The target was a PIG-L family deacetylase from Chloroflexota: MITRPGSILLVFAHPDDESSLVSGTAAKYTRRGIPVDLICATGGEKGTRLDVPSDVDTATARVVELRAATNVIGIRNIYLLGYVDGDLGKVDPSEVADRILKIMRDVCPEIVITFGPDGISGHPDHIAISRAATAAFEKFTESGSGPCKLYYVTIPASMLAEIGSEGVKRLATRPDDEITTTIDISGYFDIKIQALEAHKSQQDARLVAEMLQSAKEGGWEPRESFLLASPEPTEKEIDLYD

The starting design was a 70-residue minibinder: NNNSSSGSPDMVIFYAFLNLMFLRRLLRRVRRALEREGSSGDEEALRRAEADYEARIARTEAMAREARAR

This is the structural model for those sequences.
Amino acid sequence: MITRPGSILLVFAHPDDESSLVSGTAAKYTRRGIPVDLICATGGEKGTRLDVPSDVDTATARVVELRAATNVIGIRNIYLLGYVDGDLGKVDPSEVADRILKIMRDVCPEIVITFGPDGISGHPDHIAISRAATAAFEKFTESGSGPCKLYYVTIPASMLAEIGSEGVKRLATRPDDEITTTIDISGYFDIKIQALEAHKSQQDARLVAEMLQSAKEGGWEPRESFLLASPEPTEKEIDLYD
Amino acid sequence: NNNSSSGSPDMVIFYAFLNLMFLRRLLRRVRRALEREGSSGDEEALRRAEADYEARIARTEAMAREARAR
Repeated sequence: MITRPGSILLVFAHPDDESSLVSGTAAKYTRRGIPVDLICATGGEKGTRLDVPSDVDTATARVVELRAATNVIGIRNIYLLGYVDGDLGKVDPSEVADRILKIMRDVCPEIVITFGPDGISGHPDHIAISRAATAAFEKFTESGSGPCKLYYVTIPASMLAEIGSEGVKRLATRPDDEITTTIDISGYFDIKIQALEAHKSQQDARLVAEMLQSAKEGGWEPRESFLLASPEPTEKEIDLYD
Repeated sequence: NNNSSSGSPDMVIFYAFLNLMFLRRLLRRVRRALEREGSSGDEEALRRAEADYEARIARTEAMAREARAR
């Protein structure tokens, strides 16, 4: 009997989180026919409003943009939790975790990807969703739902050494020897850029897309890095399904 | 404004410095090539590339400055 690879569940806080650090990887697997689903906890209400009509609220505009970005990546389903941007850390963590767990049980993913405990930038919503997703994952695997892996997105410390640390001291990185998983996204770099560009109202997403396009033209070999949080890593990975 | 998305000022700064690393390397290569060729037929294309990399560097530095100020 031939078994299929299970799905990937992305669990993040704001519209465009799915594009910044994981969209090349997500696109790689959607193009292999592996389902990828997204939980997005908030509507991104504190974002910018470039070219948004004055009678359209920010969360409404950003949901439209999120659907465009996820369509470019090939994400199957979006689950919006309806929390308010900036307030996720104020919500009872067990409530958030229980909602994520319900979705995990419906989706039955083989792989869950979220922020690590540091939230990359230290944003309280990133930290809150990391804790909630980790707690949900632990309950999901505890109930015997079969093999499931948990990954945290990360940035290698060597990238800071190459580019200098000026102005980026708030970004959490990991020593390169702690990074368990590095995914080559060379074939999916244009998709990552397009996904970021779909977030048209977001000044920072536009700027990141422009900078990635320039780095692509400069010959950067794009990679996305992860920490395998569960189960215990045994060797370095170049594919989430090793 | 406090932007709370993953496109935060820190991510803009991070990708800006990444981009600057590659642009500065490319600019050095073009400038070395201009020193070797002098008035060859390639000189016009090299000067266009030099100007392009200089402009992109300046723009990227401005973006990083603006993100840092937020």

The site was largely helical and hydrophobic, lined by target Ile155, Met159, Leu171, Leu207 and Met211, with charges at Arg170, Asp204, Glu210 and Glu217. The binder's first helix covered most of the nonpolar surface, while its second helix and tail offered arginines to the acidic residues. All structures and binding changes described here were predicted by computation, not observed in experiments.

## Design 1

Mutating Asp10 to Trp and Phe14 to Leu greatly increased predicted affinity. In the first helix, Asp10 had formed a salt bridge with target Arg170. As the binder shifted, Trp10 reached a pocket formed by target Ser20, Leu21, Ile120, Ser121, His126 and Leu171. Leu14 kept target Ile155 and Met159 but released Leu171. Burying the indole plausibly helped, although the two mutations were not separated. This design became the current lead.

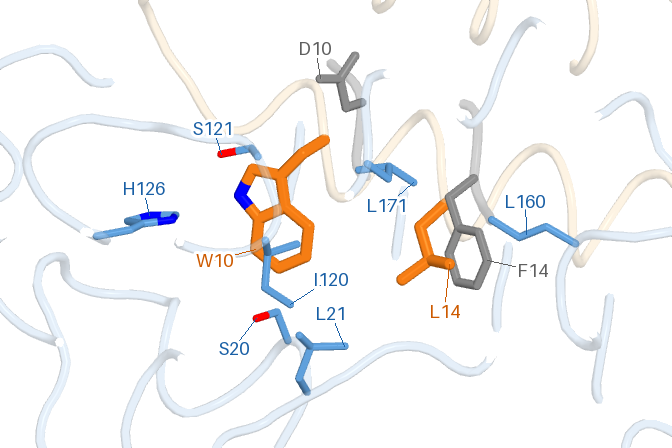
Asp10 to Trp and Phe14 to Leu, with old side chains gray, new ones orange, and target residues, including Leu21, Ile120, His126 and Leu171, blue. In every panel, a dashed line is a polar contact in that particular model; the text follows the consensus of the predictions, so the two can differ.

## Design 2

With Asn2 to Thr and Arg70 to Tyr, the design came out far behind the current lead in the prediction. Position 2 made no lasting contact in either form. At the other terminus, tyrosine could not replace the salt bridge from Arg70 to target Asp204, and hydrogen bonds from binder Ser8 and Asn19 also disappeared. Neither mutation was kept.

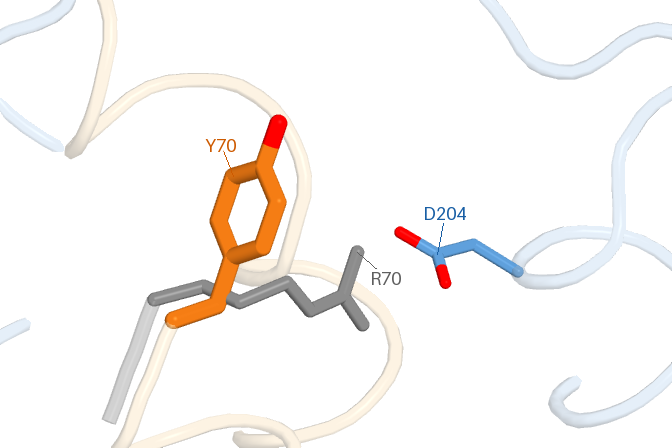
Arg70 to Tyr beside target Asp204.

## Design 3

Asn1 to Tyr, Trp10 to Ala, Arg56 to Ser and Met63 to Val were together predicted to be damaging. Alanine, too short to fill the tryptophan pocket, touched only target Arg170 and Leu171 as the binder shifted. Ser56 lost the arginine's hydrogen bond to target Ser214 and salt bridge to Glu217. Either loss could have mattered, whereas position 63 kept its partners and position 1 had none. The lead stood.

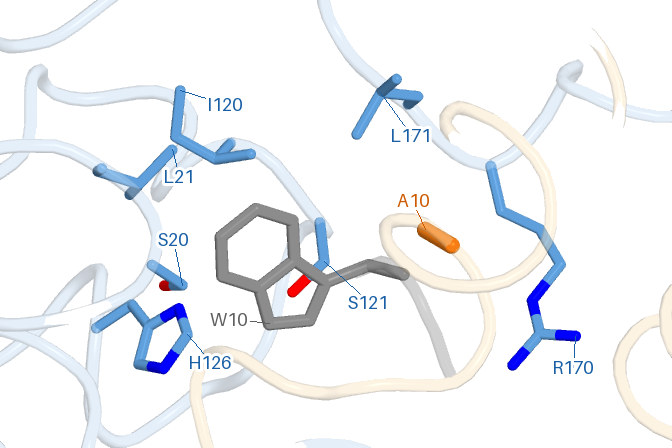
Trp10 to Ala, with target Ile120, His126, Arg170 and Leu171.

## Design 4

The modelled interaction got weaker with Trp10 to Asp, Leu14 to Phe, Ser39 to Gly and Met63 to Leu. Restoring the starting residues at 10 and 14 recovered the salt bridge to target Arg170 but vacated the pocket, apparently a poor exchange. Loop position 39 stayed off the interface, and Leu63 retained target Leu207 and Met211. The set was dropped.

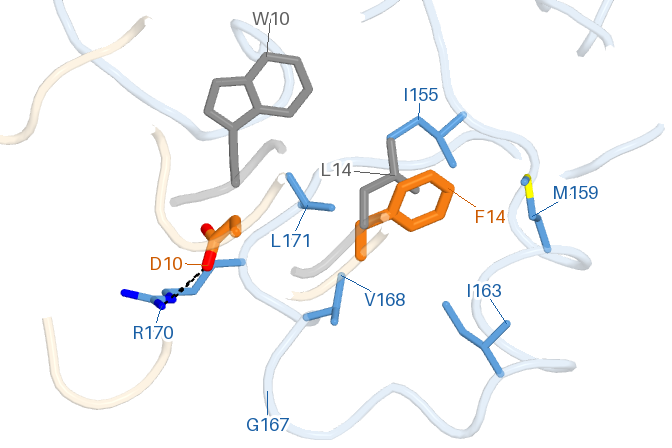
Trp10 to Asp and Leu14 to Phe near target Ile155, Met159, Arg170 and Leu171.

## Design 5

Trp10 to Phe with Arg68 to Glu sharply decreased predicted affinity. The smaller ring kept only target Ser121 and Leu171, suggesting that aromatic character alone could not satisfy the pocket. Glu68 preserved the backbone hydrogen bond to target Arg170, though its reversed charge may also have carried a cost. The lead was unchanged.

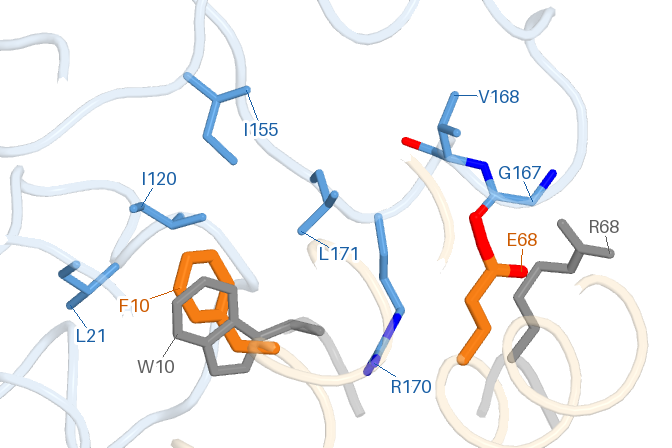
Trp10 to Phe and Arg68 to Glu, with target Leu21, Ile120, Arg170 and Leu171.

## Design 6

Pro9 to Glu and Arg68 to Leu came out ahead in the prediction. Pro9 had only grazed target Asp204, whereas Glu9 formed a salt bridge with target Arg170, pairing that charge while Trp10 stayed in its pocket. In the second helix, Leu68 rested against target Glu166 and kept the backbone hydrogen bond to Arg170. Both mutations entered the current lead.

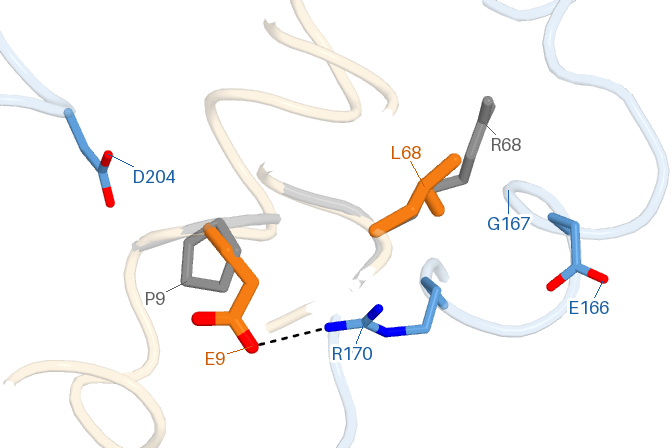
Pro9 to Glu and Arg68 to Leu, with target Glu166, Arg170 and Asp204.

## Design 7

Combining Leu18 to Arg, Leu23 to Met, Leu68 to Gln and Arg70 to Leu was predicted to be severely damaging. The binder could not be placed reliably, so only the old contacts offered clues. Leu18 had nestled among target Met159, Ala215 and Trp220, probably a poor setting for a charge, and Arg70 had paired with target Asp204. None of these mutations was retained.

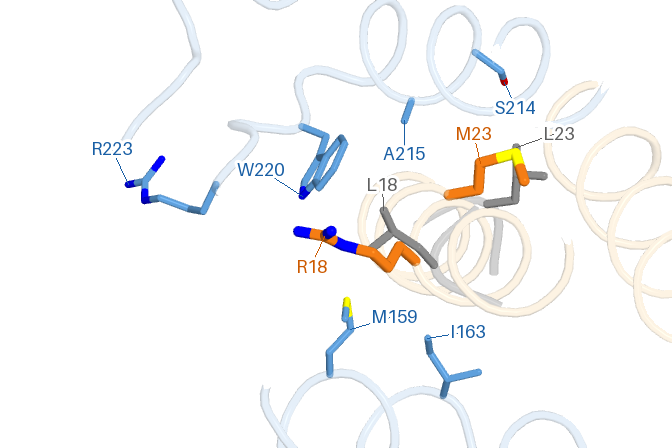
Leu18 to Arg and Leu23 to Met, with target Met159, Ser214, Ala215 and Trp220.

## Design 8

Trp10 to Met, Ala16 to Asn, Leu26 to Thr and Arg56 to Leu made the modelled interaction much weaker. In a shifted pose, methionine reached into the pocket but missed target Ser20 and Leu21. Asn16 placed a polar amide against target Met211, Thr26 lost a marginal contact, and Leu56 gave up the polar links to target Ser214 and Glu217. Several costs may have accumulated, and the lead remained.

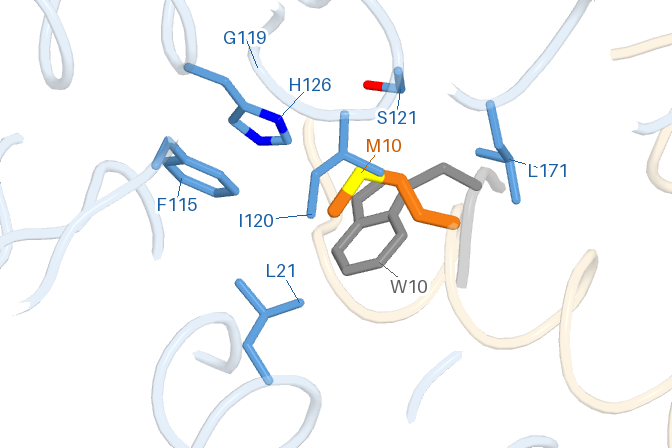
Trp10 to Met among target Leu21, Phe115, Ile120 and His126.

## Design 9

Val12 to Ile, Phe17 to Tyr, Asn19 to Ala and Met63 to Leu were jointly predicted to be advantageous. Ile12 extended beyond target Asp204 to Leu207 and Met211, which binder position 63 continued to touch. Tyr17 kept target Ile163 but lost Glu162, and Ala19 gave up hydrogen bonds while staying against target Met211. Better nonpolar packing may have outweighed those losses, but no mutation could be credited alone. This design became the current lead.

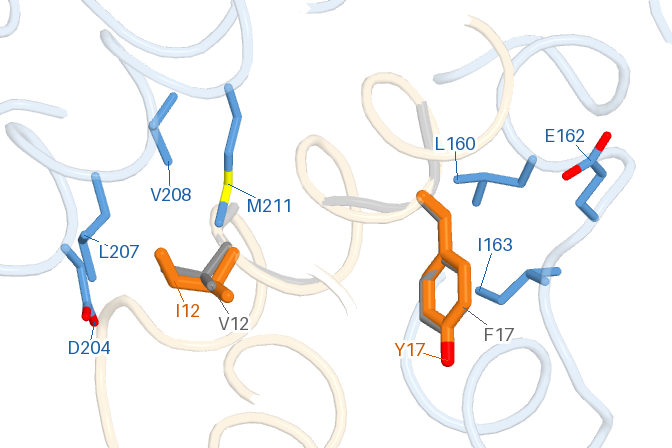
Val12 to Ile and Phe17 to Tyr, with target Ile163, Asp204, Leu207 and Met211.

## Design 10

Predicted affinity decreased with Leu14 to Phe and Leu26 to Tyr. Phe14 added target Leu21 to the leucine's partners, but nearby binder Trp10 lost target Ser20. Tyr26 kept target Gly218 and lost Glu217, while binder Arg56 lost its hydrogen bond. The bulkier rings may have disturbed their neighbours, and neither was adopted.

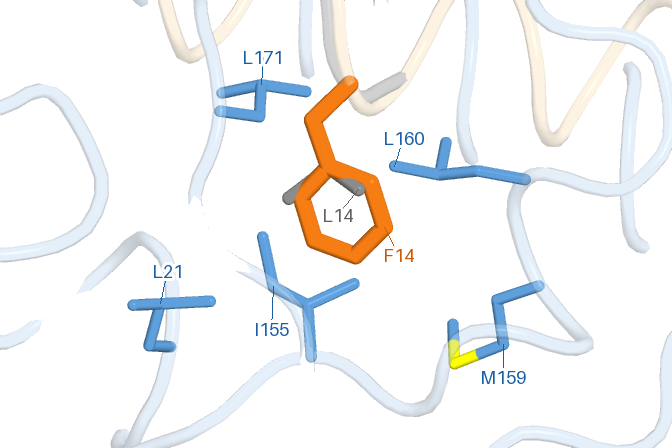
Leu14 to Phe among target Leu21, Ile155, Met159 and Leu160.

## Design 11

Trp10 to Tyr and Ile12 to Asn came out behind in the prediction. Tyrosine occupied part of the pocket but missed target Ser121 and Leu171. Asn12 gained a hydrogen bond to target Asp204 while losing Leu207 and Met211. The new bond apparently did not repay the lost packing, and the lead held.

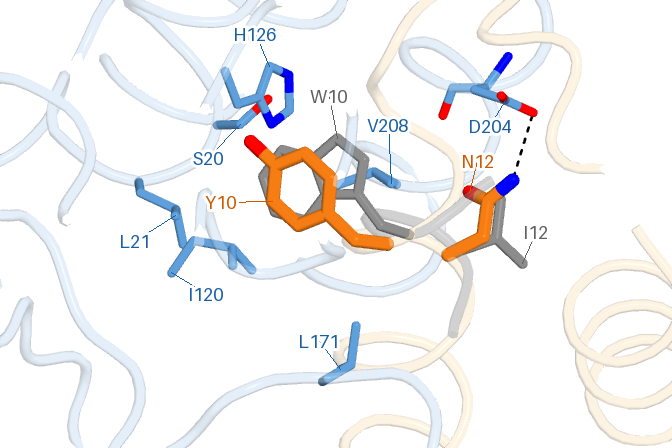
Trp10 to Tyr and Ile12 to Asn, with target Leu21, Ile120, His126 and Asp204.

## Design 12

Ile12 to Val and Leu68 to Arg were predicted to be tolerated, with essentially no change. Valine now reached the same target residues as isoleucine, while Arg68 only brushed target Glu166 and Gly167. Unless the effects cancelled, neither the extra methyl group at 12 nor leucine at 68 was essential. The lead kept Ile12 and Leu68.

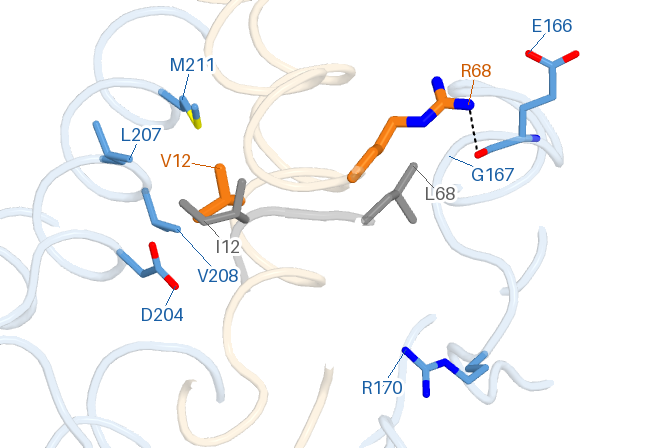
Ile12 to Val and Leu68 to Arg, with target Glu166, Gly167, Leu207 and Met211.

## Design 13

After Ile13 to Asp and Leu68 to Pro, the modelled interaction got weaker. Ile13 had lain against target Arg170 and Leu171. Asp13 formed a salt bridge with that arginine, but the one from binder Glu9 vanished, as did those from binder Arg24 and Arg70. Proline, generally unfavorable within helices, lost the backbone hydrogen bond from position 68 to target Arg170. Both mutations were discarded.

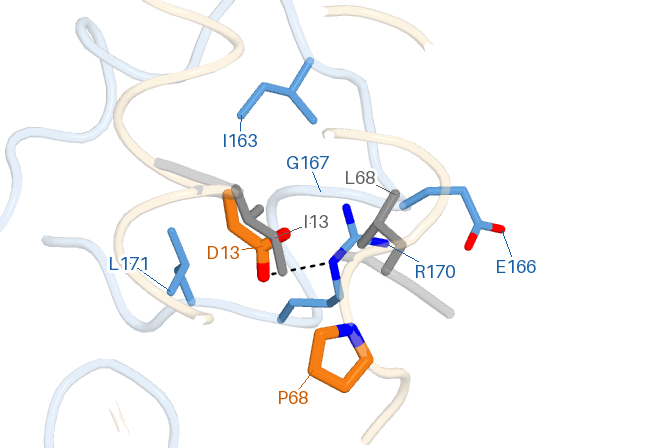
Ile13 to Asp and Leu68 to Pro near target Glu166, Arg170 and Leu171.

## Design 14

Ile12 to His, Leu14 to Asp, Tyr17 to Lys and Phe22 to Met greatly decreased predicted affinity. The binder adopted a different pose, with positions 12, 14 and 17 largely disengaged and Met22 away from the phenylalanine's former partner, target Trp220. Polar and charged groups probably spoiled the first helix's hydrophobic face. The lead was retained.

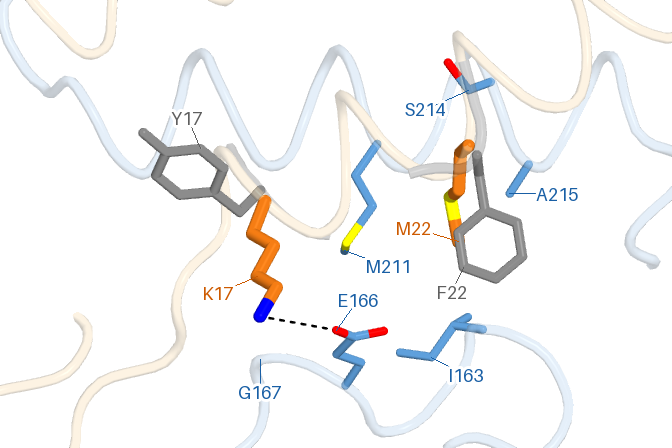
Phe22 to Met and Tyr17 to Lys near target Ile163, Glu166 and Met211, with the old binder laid onto the new pose.

## Design 15

The combination of Ile12 to Val, Ala19 to Met, Arg56 to Glu and Leu63 to Arg came out behind in the prediction. Arg63 gained a salt bridge to target Glu210, but Glu56 lost the one to target Glu217 and may have been repelled by it. Binder positions 12, 15 and 19 all lost target Met211, with Met19 touching target Ser214 and Ala215 instead. These mutations were not carried forward.

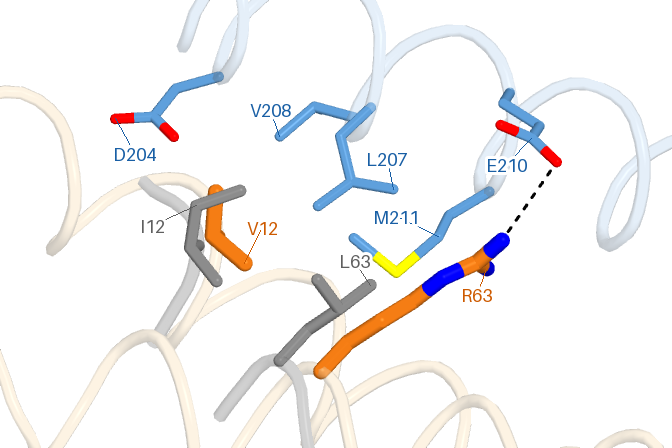
Ile12 to Val and Leu63 to Arg, with target Asp204, Leu207, Glu210 and Met211.

## What the predictions favored

Design 9 was the best overall, far ahead of the start in the prediction: NNNSSSGSEWMIILYAYLALMFLRRLLRRVRRALEREGSSGDEEALRRAEADYEARIARTEALAREALAR

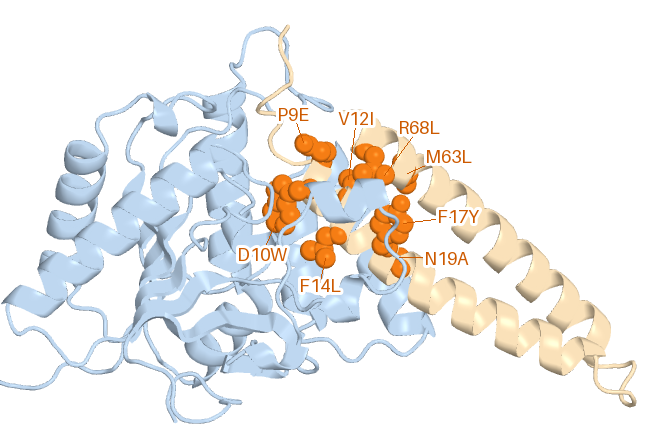
The final complex, with the target pale blue, the binder pale orange and side chains that differ from the start as orange spheres.

The predictions favored a hydrophobic first helix with tryptophan at position 10, spanning the pocket around target Leu21, Ile120, His126 and Leu171. Every design that replaced it fell behind, although each carried other mutations too. The preferred face also had isoleucine or valine at 12, leucines at 14 and 18 against target Met159, alanines at 16 and 19 beside target Met211, and aromatic rings at 15, 17 and 22.

Around this core, the favored designs paired charges: binder Glu9 with target Arg170, Arg56 with target Glu217, and Arg70 with target Asp204. The predictions argued against combinations that removed those binder arginines, shrank the side chain at 10 or put charges on the hydrophobic face. A new salt bridge or hydrogen bond was no assurance of a predicted gain when established contacts were lost along the way.